The target is a calcium-binding protein from Gammaproteobacteria incertae sedis, or possibly one domain of it.

Target sequence: MAAKFTAKYLDKLIEAATTDAYIESEQVSGFFSLIEDNLVVPFKTRVLGQLVTVTGIDITESDQIVAICTFGKTAQAIPVLDLPMSAPFPEGAEWVAAYRRWCGS

Starting nanobody, numbered sequentially along the chain: QVQLQESGGGLVQAGGSLRLSCAVSGITSPIKSMYWYRQAPGKQRELVAIINSRGNTVYADSAKGRFTISRDNTKNTVYLQMDNLKPEDTAVYYCNAYVDFRRYWGQGTQVTVSS

Structure prediction before any mutation:
């Protein structure tokens, strides 16, 4: 996923997510809002070899952005930082990539 | 142009209640998630509550059990019901949201809780 987007492009997305934000909670809420608004769900991915469907994005009390992953009747929240994503990428995946870059910097 | 306007603040005795409103105008698409923050004198601004596009809510520890965030999408308005107010809740309360890839803050509304 990182190889699909240039560092310059992702840095522009990070700026949009963190503009007028002065504390970490405000910065995380910016990424959450932009991911929620732009990442197209549902999409499929593999987690530990299991094909799952990501049906939504949420934020937790501890400022973690999570993906709601379903398999059959079971649903589980997985932090987006830990979510495997592979081609074909869903529309809006650049915002998840920007969030990952911001966290790894 | 997008504007967020808070209202409903004021002076209240400890143990009292206030209901804050944040009205959003100038939008061309629905607001997804909305946020309340507060800033007490001499402190950093802190999160109070989140309501996401599905209506799920998240509260800071300081707000749990006393504050309730809600929304009315027909009025593009978010609310914060604050019950059992304490002097440490004294702060300027701000709403914010993202619209069209930009963050917008309201001007803030003062809440003052006397002992």
């Amino acid at each position: 996923m990182a190889a699909k987007f240039t560092a310059k492009y992702l840095d522009k997305l990070i700026e949009a997510a963190t503009t007028d934000a002065y504390i970490e909670s405000e910065q995380v809420s910016g990424f959450f809002s932009l991911i929620e608004d732009n990442l197209v769900v549902p999409f499929k991915t593999r987690v530990l070899g299991q094909l799952v469907t990501v049906t939504g994005i949420d934020i937790t009390e501890s400022d973690q952005i999570v993906a709601i992953c379903t398999f059959g009747k079971t649903a589980q929240a997985i932090p987006v930082l830990d979510l495997p994503m592979s081609a074909p990428f869903p529309e809006g995946a650049e915002w998840v990539a920007a969030y990952r870059r911001w966290c790894g910097s | 142009q997008v504007q967020l306007q808070e209202s409903g603040g004021g002076l209240v005795q400890a143990g009292g209640s206030l209901r804050l409103s944040c009205a959003v105008s100038g939008i061309t698409s629905p607001i997804k998630s909305m946020y309340w923050y507060r800033q007490a004198p001499g402190k950093q601004r802190e999160l109070v509550a989140i309501i996401n596009s599905r209506g799920n809510t998240v509260y800071a520890d300081s707000a749990k059990g006393r504050f309730t965030i809600s929304r009315d999408n027909t009025k593009n308005t978010v609310y914060l019901q604050m019950d059992n107010l304490k002097p440490e809740d004294t702060a300027v309360y701000y709403c914010n949201a993202y619209v069209d890839f930009r963050r917008y803050w309201g001007q803030g509304t003062q809440v003052t809780v006397s002992s």

All structures and changes in binding described here are predicted, not measured.

The first mutant carries Asn56Arg in the binder's CDR2 and shows essentially no change in predicted affinity from the starting design. Asn56 hydrogen bonds to Asp58, on a strand of the target, and arginine lies against the same residue and forms a salt bridge. One polar partner appears to serve about as well as the other, so the starting design remains the incumbent, the design to beat.

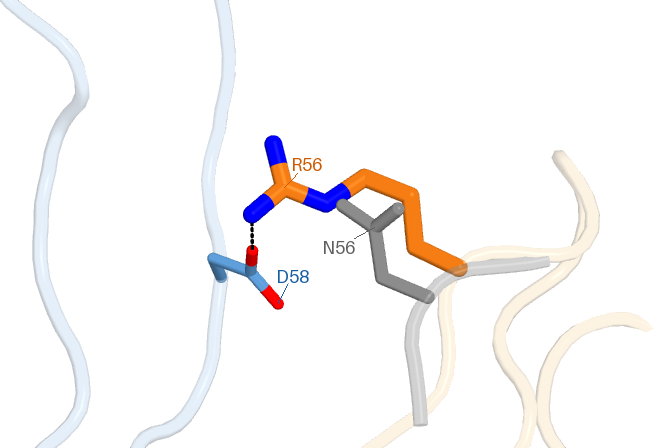
Asn56Arg is shown beside target Asp58, with the old side chain in gray, the new one in orange and target residues in blue. Only one of the repeated predictions is pictured each time, with dashes for its possible hydrogen bonds; only those that persist from model to model count as bonds in the text.

With Arg103Met, in CDR3, binding is expected to decrease sharply relative to the incumbent. Arg103 hydrogen bonds to the target backbone at Ala17, Thr19 and Glu26 and rests against Asp20 and Glu26. Methionine is long and flexible but cannot donate these bonds, and the mutant has no reliably modelled position on the target.

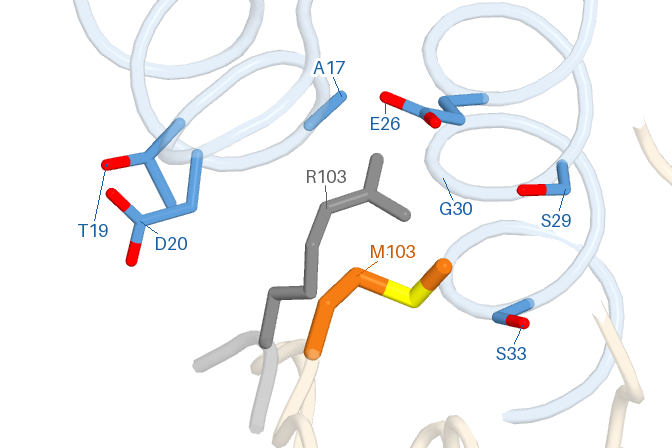
Arg103Met is laid onto the earlier pose near target Ala17, Thr19, Asp20 and Glu26.

Against the incumbent, Arg103Trp loses heavily on predicted affinity. Tryptophan offers a broad face and a ring NH, but a rigid ring probably cannot reach the separate backbone groups that arginine bridges. Its binding mode is uncertain.

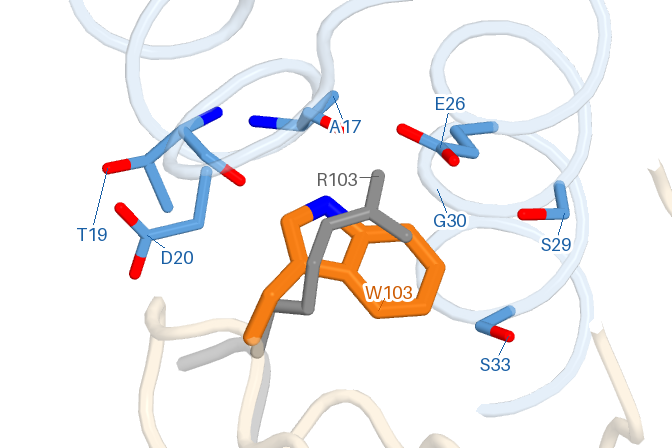
Arg103Trp is superimposed on the earlier pose, with target Ala17, Thr19, Asp20 and Glu26.

The model suggests that Arg103His leaves affinity far lower than before. Histidine can donate hydrogen bonds, but it is shorter than arginine and mostly uncharged. No dependable complex emerges, which implies that polarity alone is insufficient here.

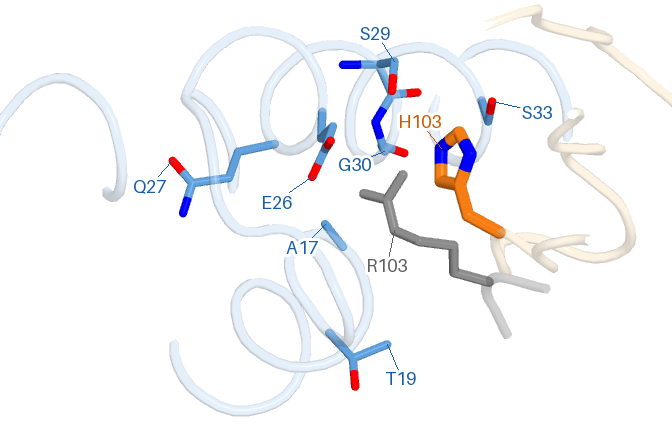
Arg103His is placed on the earlier pose near target Ala17, Thr19 and Glu26.

Versus the incumbent, Tyr98Glu is predicted to be much the weaker binder. This CDR3 tyrosine lies against target Ala17, Gly30, Ser33 and Leu34 and hydrogen bonds to the backbone at Ala16 and Ala17. Glutamate replaces the ring with a charge that probably suits this largely nonpolar patch poorly, and the mutant cannot be placed with confidence.

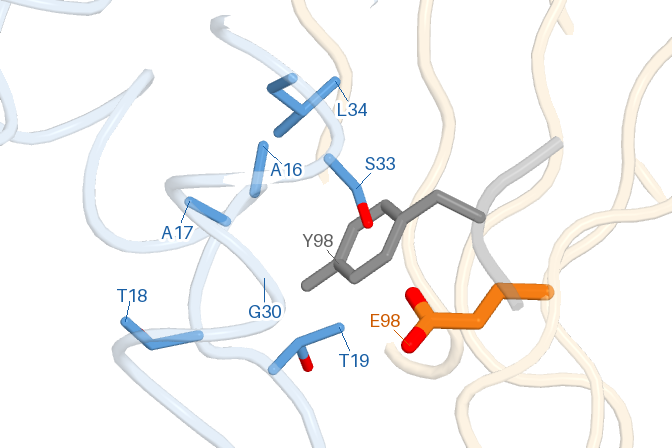
Tyr98Glu is shown with target Ala16, Ala17, Gly30, Ser33 and Leu34.

Adding Phe101Leu should make binding little different, according to the model. Phe101, in CDR3, touches target Leu34, Asn38 and Trp95, and leucine keeps Leu34 and Trp95 while giving up Asn38. The hydrophobic contacts seem to be the ones that count. With no clear gain, the incumbent stands.

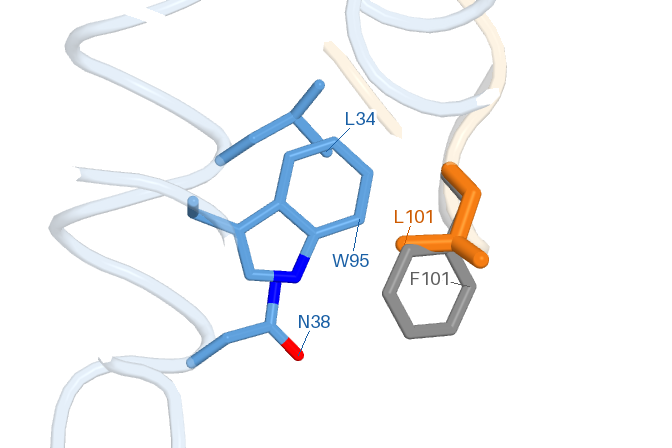
Phe101Leu is shown beside target Leu34, Asn38 and Trp95.

Compared with the incumbent, the binder carrying Tyr98Asp shows a large loss of predicted affinity. Like glutamate, aspartate lacks both the ring that covers the target's helical surface and a hydroxyl to donate to its backbone. The modelled placement is again unreliable.

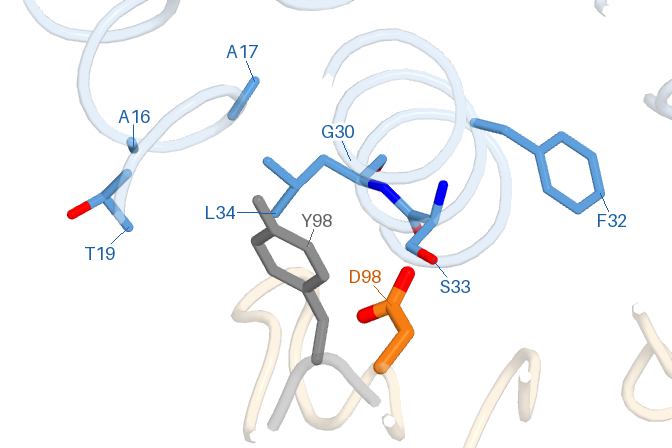
Tyr98Asp is laid onto the earlier pose near target Ala16, Ala17, Gly30 and Leu34.

With Arg103Lys, binding is expected to fall well below that of the incumbent. Lysine preserves the positive charge, yet no trustworthy arrangement is found. The likely missing feature is arginine's flat guanidinium group, which donates hydrogen bonds in several directions over a wider span.

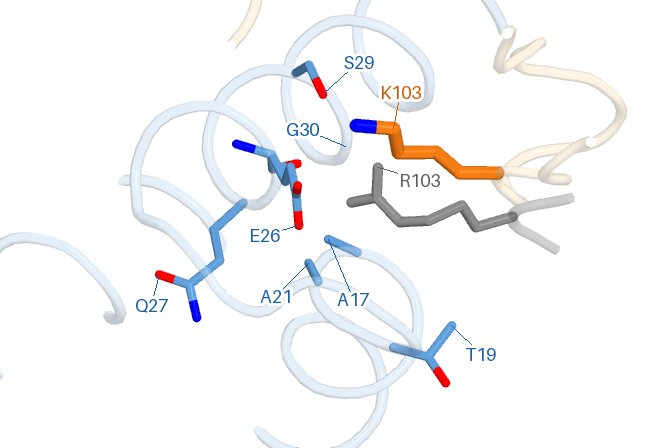
Arg103Lys is superimposed on the earlier pose, with target Ala17, Thr19 and Glu26.

Against the incumbent, Asn52Thr wins on predicted affinity by a wide margin. In CDR2, threonine touches target Phe32 and hydrogen bonds to Asp58, just as asparagine does. The differences lie nearby: binder Arg54 and Asn56 now rest against Asp58, and Asn56 gains a hydrogen bond to the backbone of target Ile59. The compact, branched threonine may help seat the loop against the strand. This mutant becomes the incumbent.

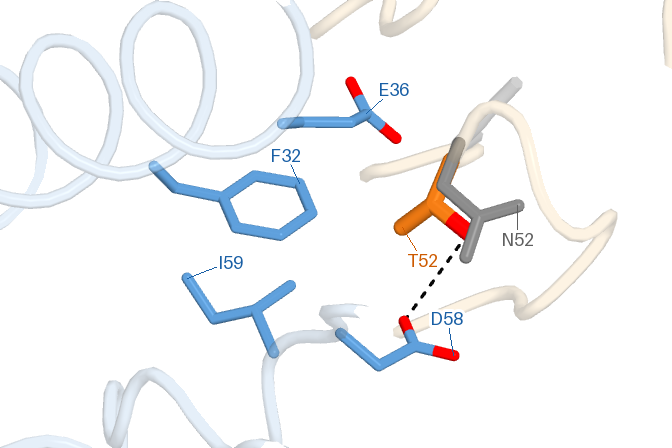
Asn52Thr is shown among target Phe32, Glu36, Asp58 and Ile59.

The model suggests that Arg103Lys, on this new background, leaves affinity far lower than before. The binder adopts a different pose, in which lysine bonds to the backbone of target Ala16 in place of arginine's links to Ala17, Thr19 and Glu26. Charge alone apparently cannot hold the original arrangement.

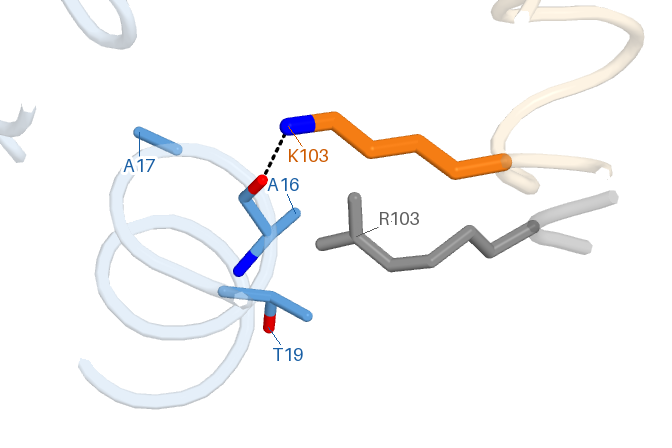
Arg103Lys is shown near target Ala16, Ala17 and Thr19, with the old binder laid onto the new pose.

Versus the incumbent, Arg54Val is predicted to be the weaker binder. Arg54, in CDR2, forms a salt bridge with target Asp58, whereas valine only grazes Glu36. Binder Thr52 loses its bond to Asp58, Asn56 loses its packing there and its bond to Ile59, and binder Asp61 comes close to the like-charged target Glu61. A short nonpolar side chain seems to loosen the loop's hold on this acidic surface.

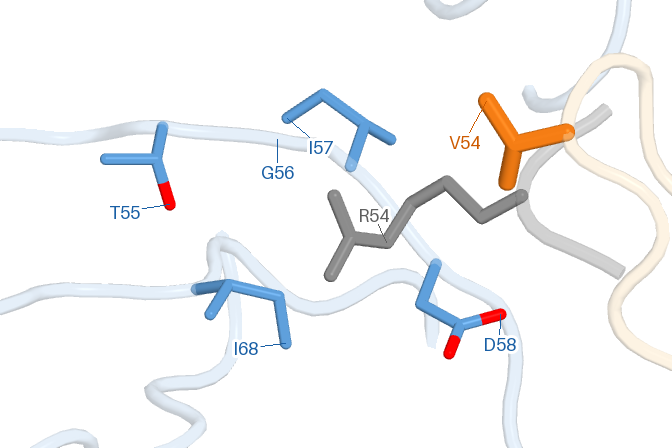
Arg54Val is shown beside the target strand from Thr55 to Asp58.

Adding Lys32Met, in CDR1, should make binding much weaker in the model. Methionine lies against target Asp37 as lysine does, but offers the carboxylate no complementary charge. Binder Thr52 gains contact with target Glu36, while binder Asp61 again approaches target Glu61. Hydrogen bonds are lost from binder Tyr37 to the backbone of target Ser25, from Thr52 to Asp58, and from the Ser53 backbone to Glu36. A long nonpolar side chain may sit badly here and disturb the wider fit.

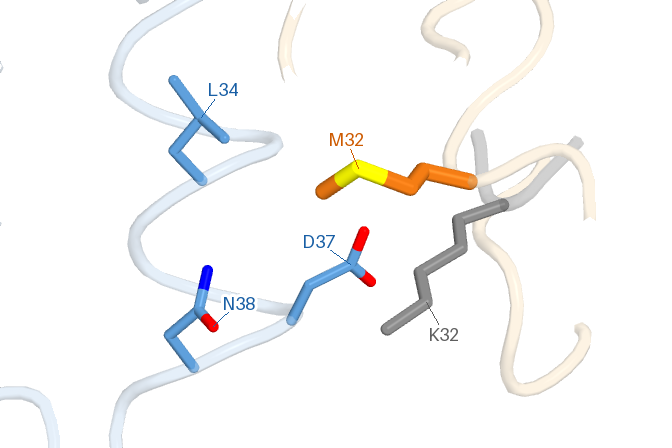
Lys32Met is shown near target Leu34, Asp37 and Asn38, with the old binder laid onto the new pose.

Compared with the incumbent, the binder carrying Ser33Asn shows a large loss of predicted affinity. This CDR1 serine hydrogen bonds to target Glu36. Asparagine keeps that bond and adds contacts with target Phe32 and Ser33, while binder Arg103 gains a bond to target Ser29. However, the same hydrogen bonds from binder Tyr37, Thr52 and Ser53 disappear as in the preceding mutant. The larger side chain may make its own contacts at its neighbors' expense.

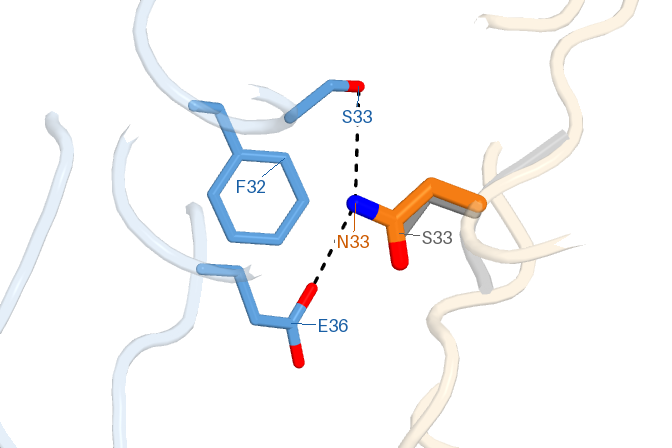
Ser33Asn in the binder is shown with target Phe32, Ser33 and Glu36.

With Tyr98Pro, binding is expected to decrease steeply relative to the incumbent. Proline makes no lasting contact with the target, and it also constrains the binder's backbone. The losses extend into the framework, where Tyr37 no longer bonds to target Ser25 and Ser29, and Gln44 leaves target Ile23. Tyr98 therefore seems to help position the whole binding face.

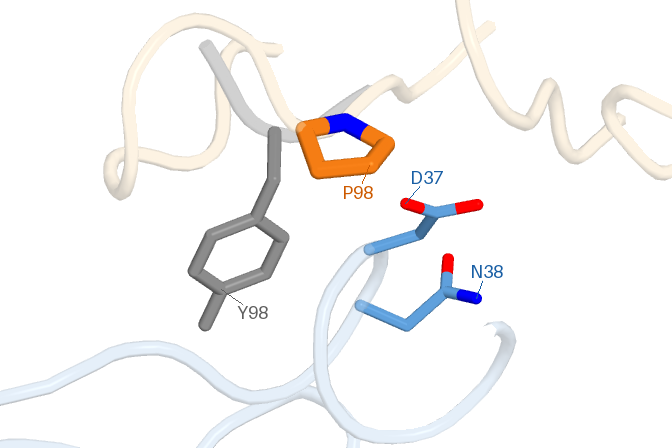
Tyr98Pro is shown with target Asp37 and Asn38, the old binder being laid onto the new pose.

Against the incumbent, Ser33Ile loses heavily on predicted affinity. Isoleucine cannot make serine's side-chain hydrogen bond to target Glu36, and the mutant has no well-defined placement. Since polar asparagine also fares poorly, small size probably matters at this position.

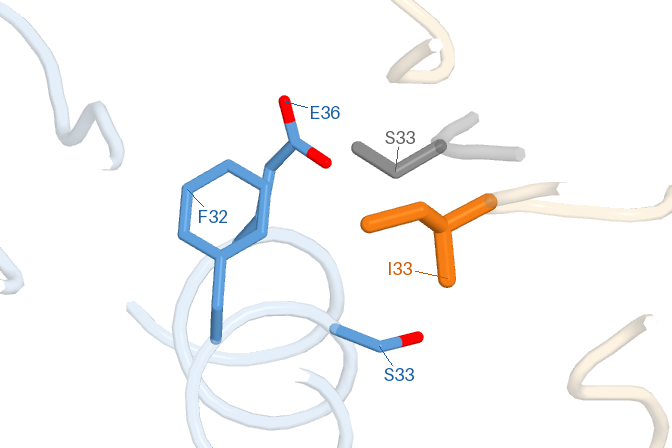
Ser33Ile in the binder is shown beside target Phe32, Ser33 and Glu36.

The model suggests that Lys32Gly leaves affinity higher than before. Glycine gives up lysine's packing against target Asp37 and only brushes Glu36 and Asp37. The adjacent binder Ser33 gains contact with target Phe32, although Thr52 loses its bond to Asp58 and Arg54 loses its packing there. These contacts do not fully explain the gain. Removing the side chain may let CDR1 settle closer, whereas methionine retains the bulk without the charge. Lys32Gly/Asn52Thr becomes the incumbent.

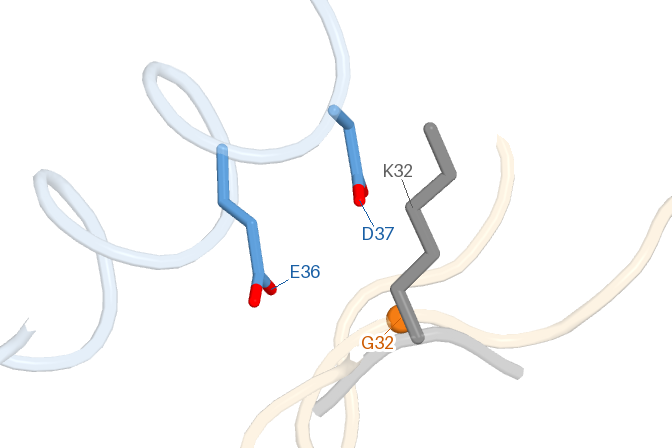
Lys32Gly is shown beside target Glu36 and Asp37.

Versus this incumbent, Arg103Lys is predicted to be much the weaker binder. Lysine touches target Thr19 and bonds to its backbone, but lacks arginine's bonds to Ala17 and Glu26 and its contacts with Asp20 and Ala21. The pose shifts: binder Ser33 leaves target Phe32 and Glu36 for Asp37, and binder Gln44 meets target Tyr22. Arginine again appears to keep the partners in register.

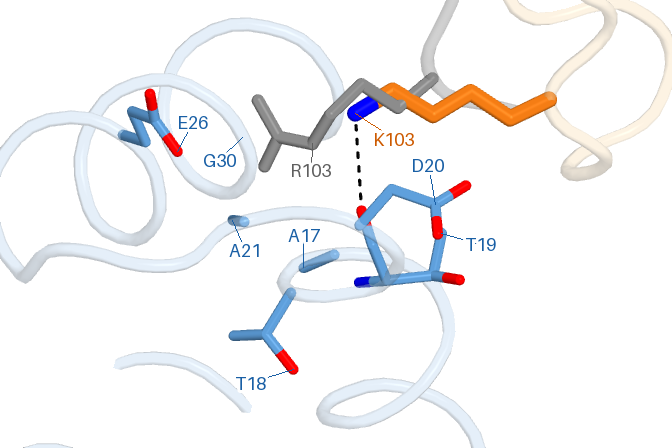
Arg103Lys is shown among target Ala17, Thr19, Asp20, Ala21 and Glu26.

Adding Ser53Arg, in CDR2, should leave modelled binding about the same. Arginine keeps the backbone hydrogen bond and the packing with target Glu36, but trades serine's side-chain bond for a salt bridge to Asp37. The exchange appears to be even, and the substitution is not carried forward.

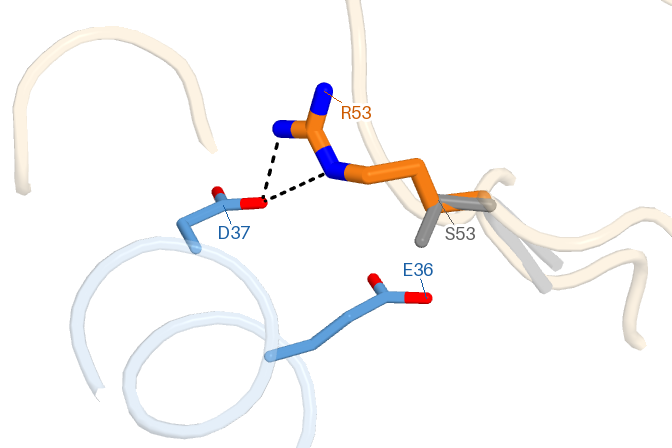
Ser53Arg is shown beside target Glu36 and Asp37.

The best design overall is Lys32Gly/Asn52Thr, which has a confidently modelled interface and is predicted to bind far better than the starting nanobody.

Final sequence: QVQLQESGGGLVQAGGSLRLSCAVSGITSPIGSMYWYRQAPGKQRELVAIITSRGNTVYADSAKGRFTISRDNTKNTVYLQMDNLKPEDTAVYYCNAYVDFRRYWGQGTQVTVSS

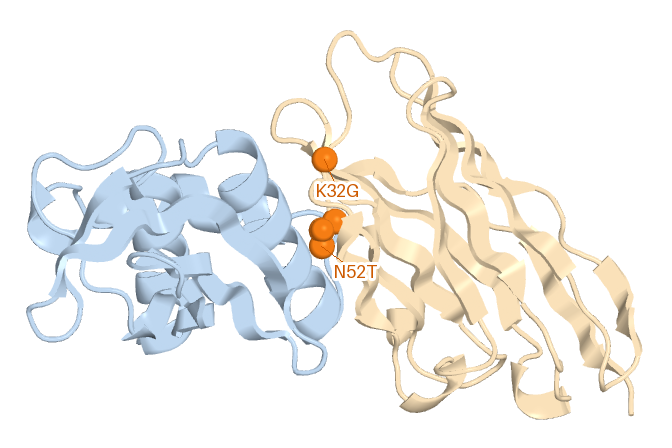
The whole final complex is shown with the target in pale blue, the binder in pale orange and the substituted positions, Gly32 and Thr52, as orange spheres.

For this target, the predictions favor a binder anchored by Arg103 and Tyr98 in CDR3. Arginine links the target backbone at Ala17, Thr19 and Glu26, and lysine, histidine, methionine and tryptophan are all poor replacements. Tyrosine covers the patch around target Ala17, Gly30 and Leu34, where acidic residues and proline are best avoided. At binder position 101, either phenylalanine or leucine supplies hydrophobic contact with target Leu34 and Trp95.

Facing target Phe32, Glu36 and Asp37, the predictions favor small side chains: glycine rather than lysine or methionine at binder position 32, serine rather than asparagine or isoleucine at 33, and threonine rather than asparagine at 52. Arginine is preferred over valine at 54, opposite target Asp58, but further arginines at 53 or 56 bring no clear benefit. Binder Tyr35, Tyr37, Arg45 and Trp105 also meet the target helix around Glu26 and Ser29, although no substitution tests their importance. Throughout, an added contact or salt bridge seems to matter less than a side chain that lets its neighbors fit.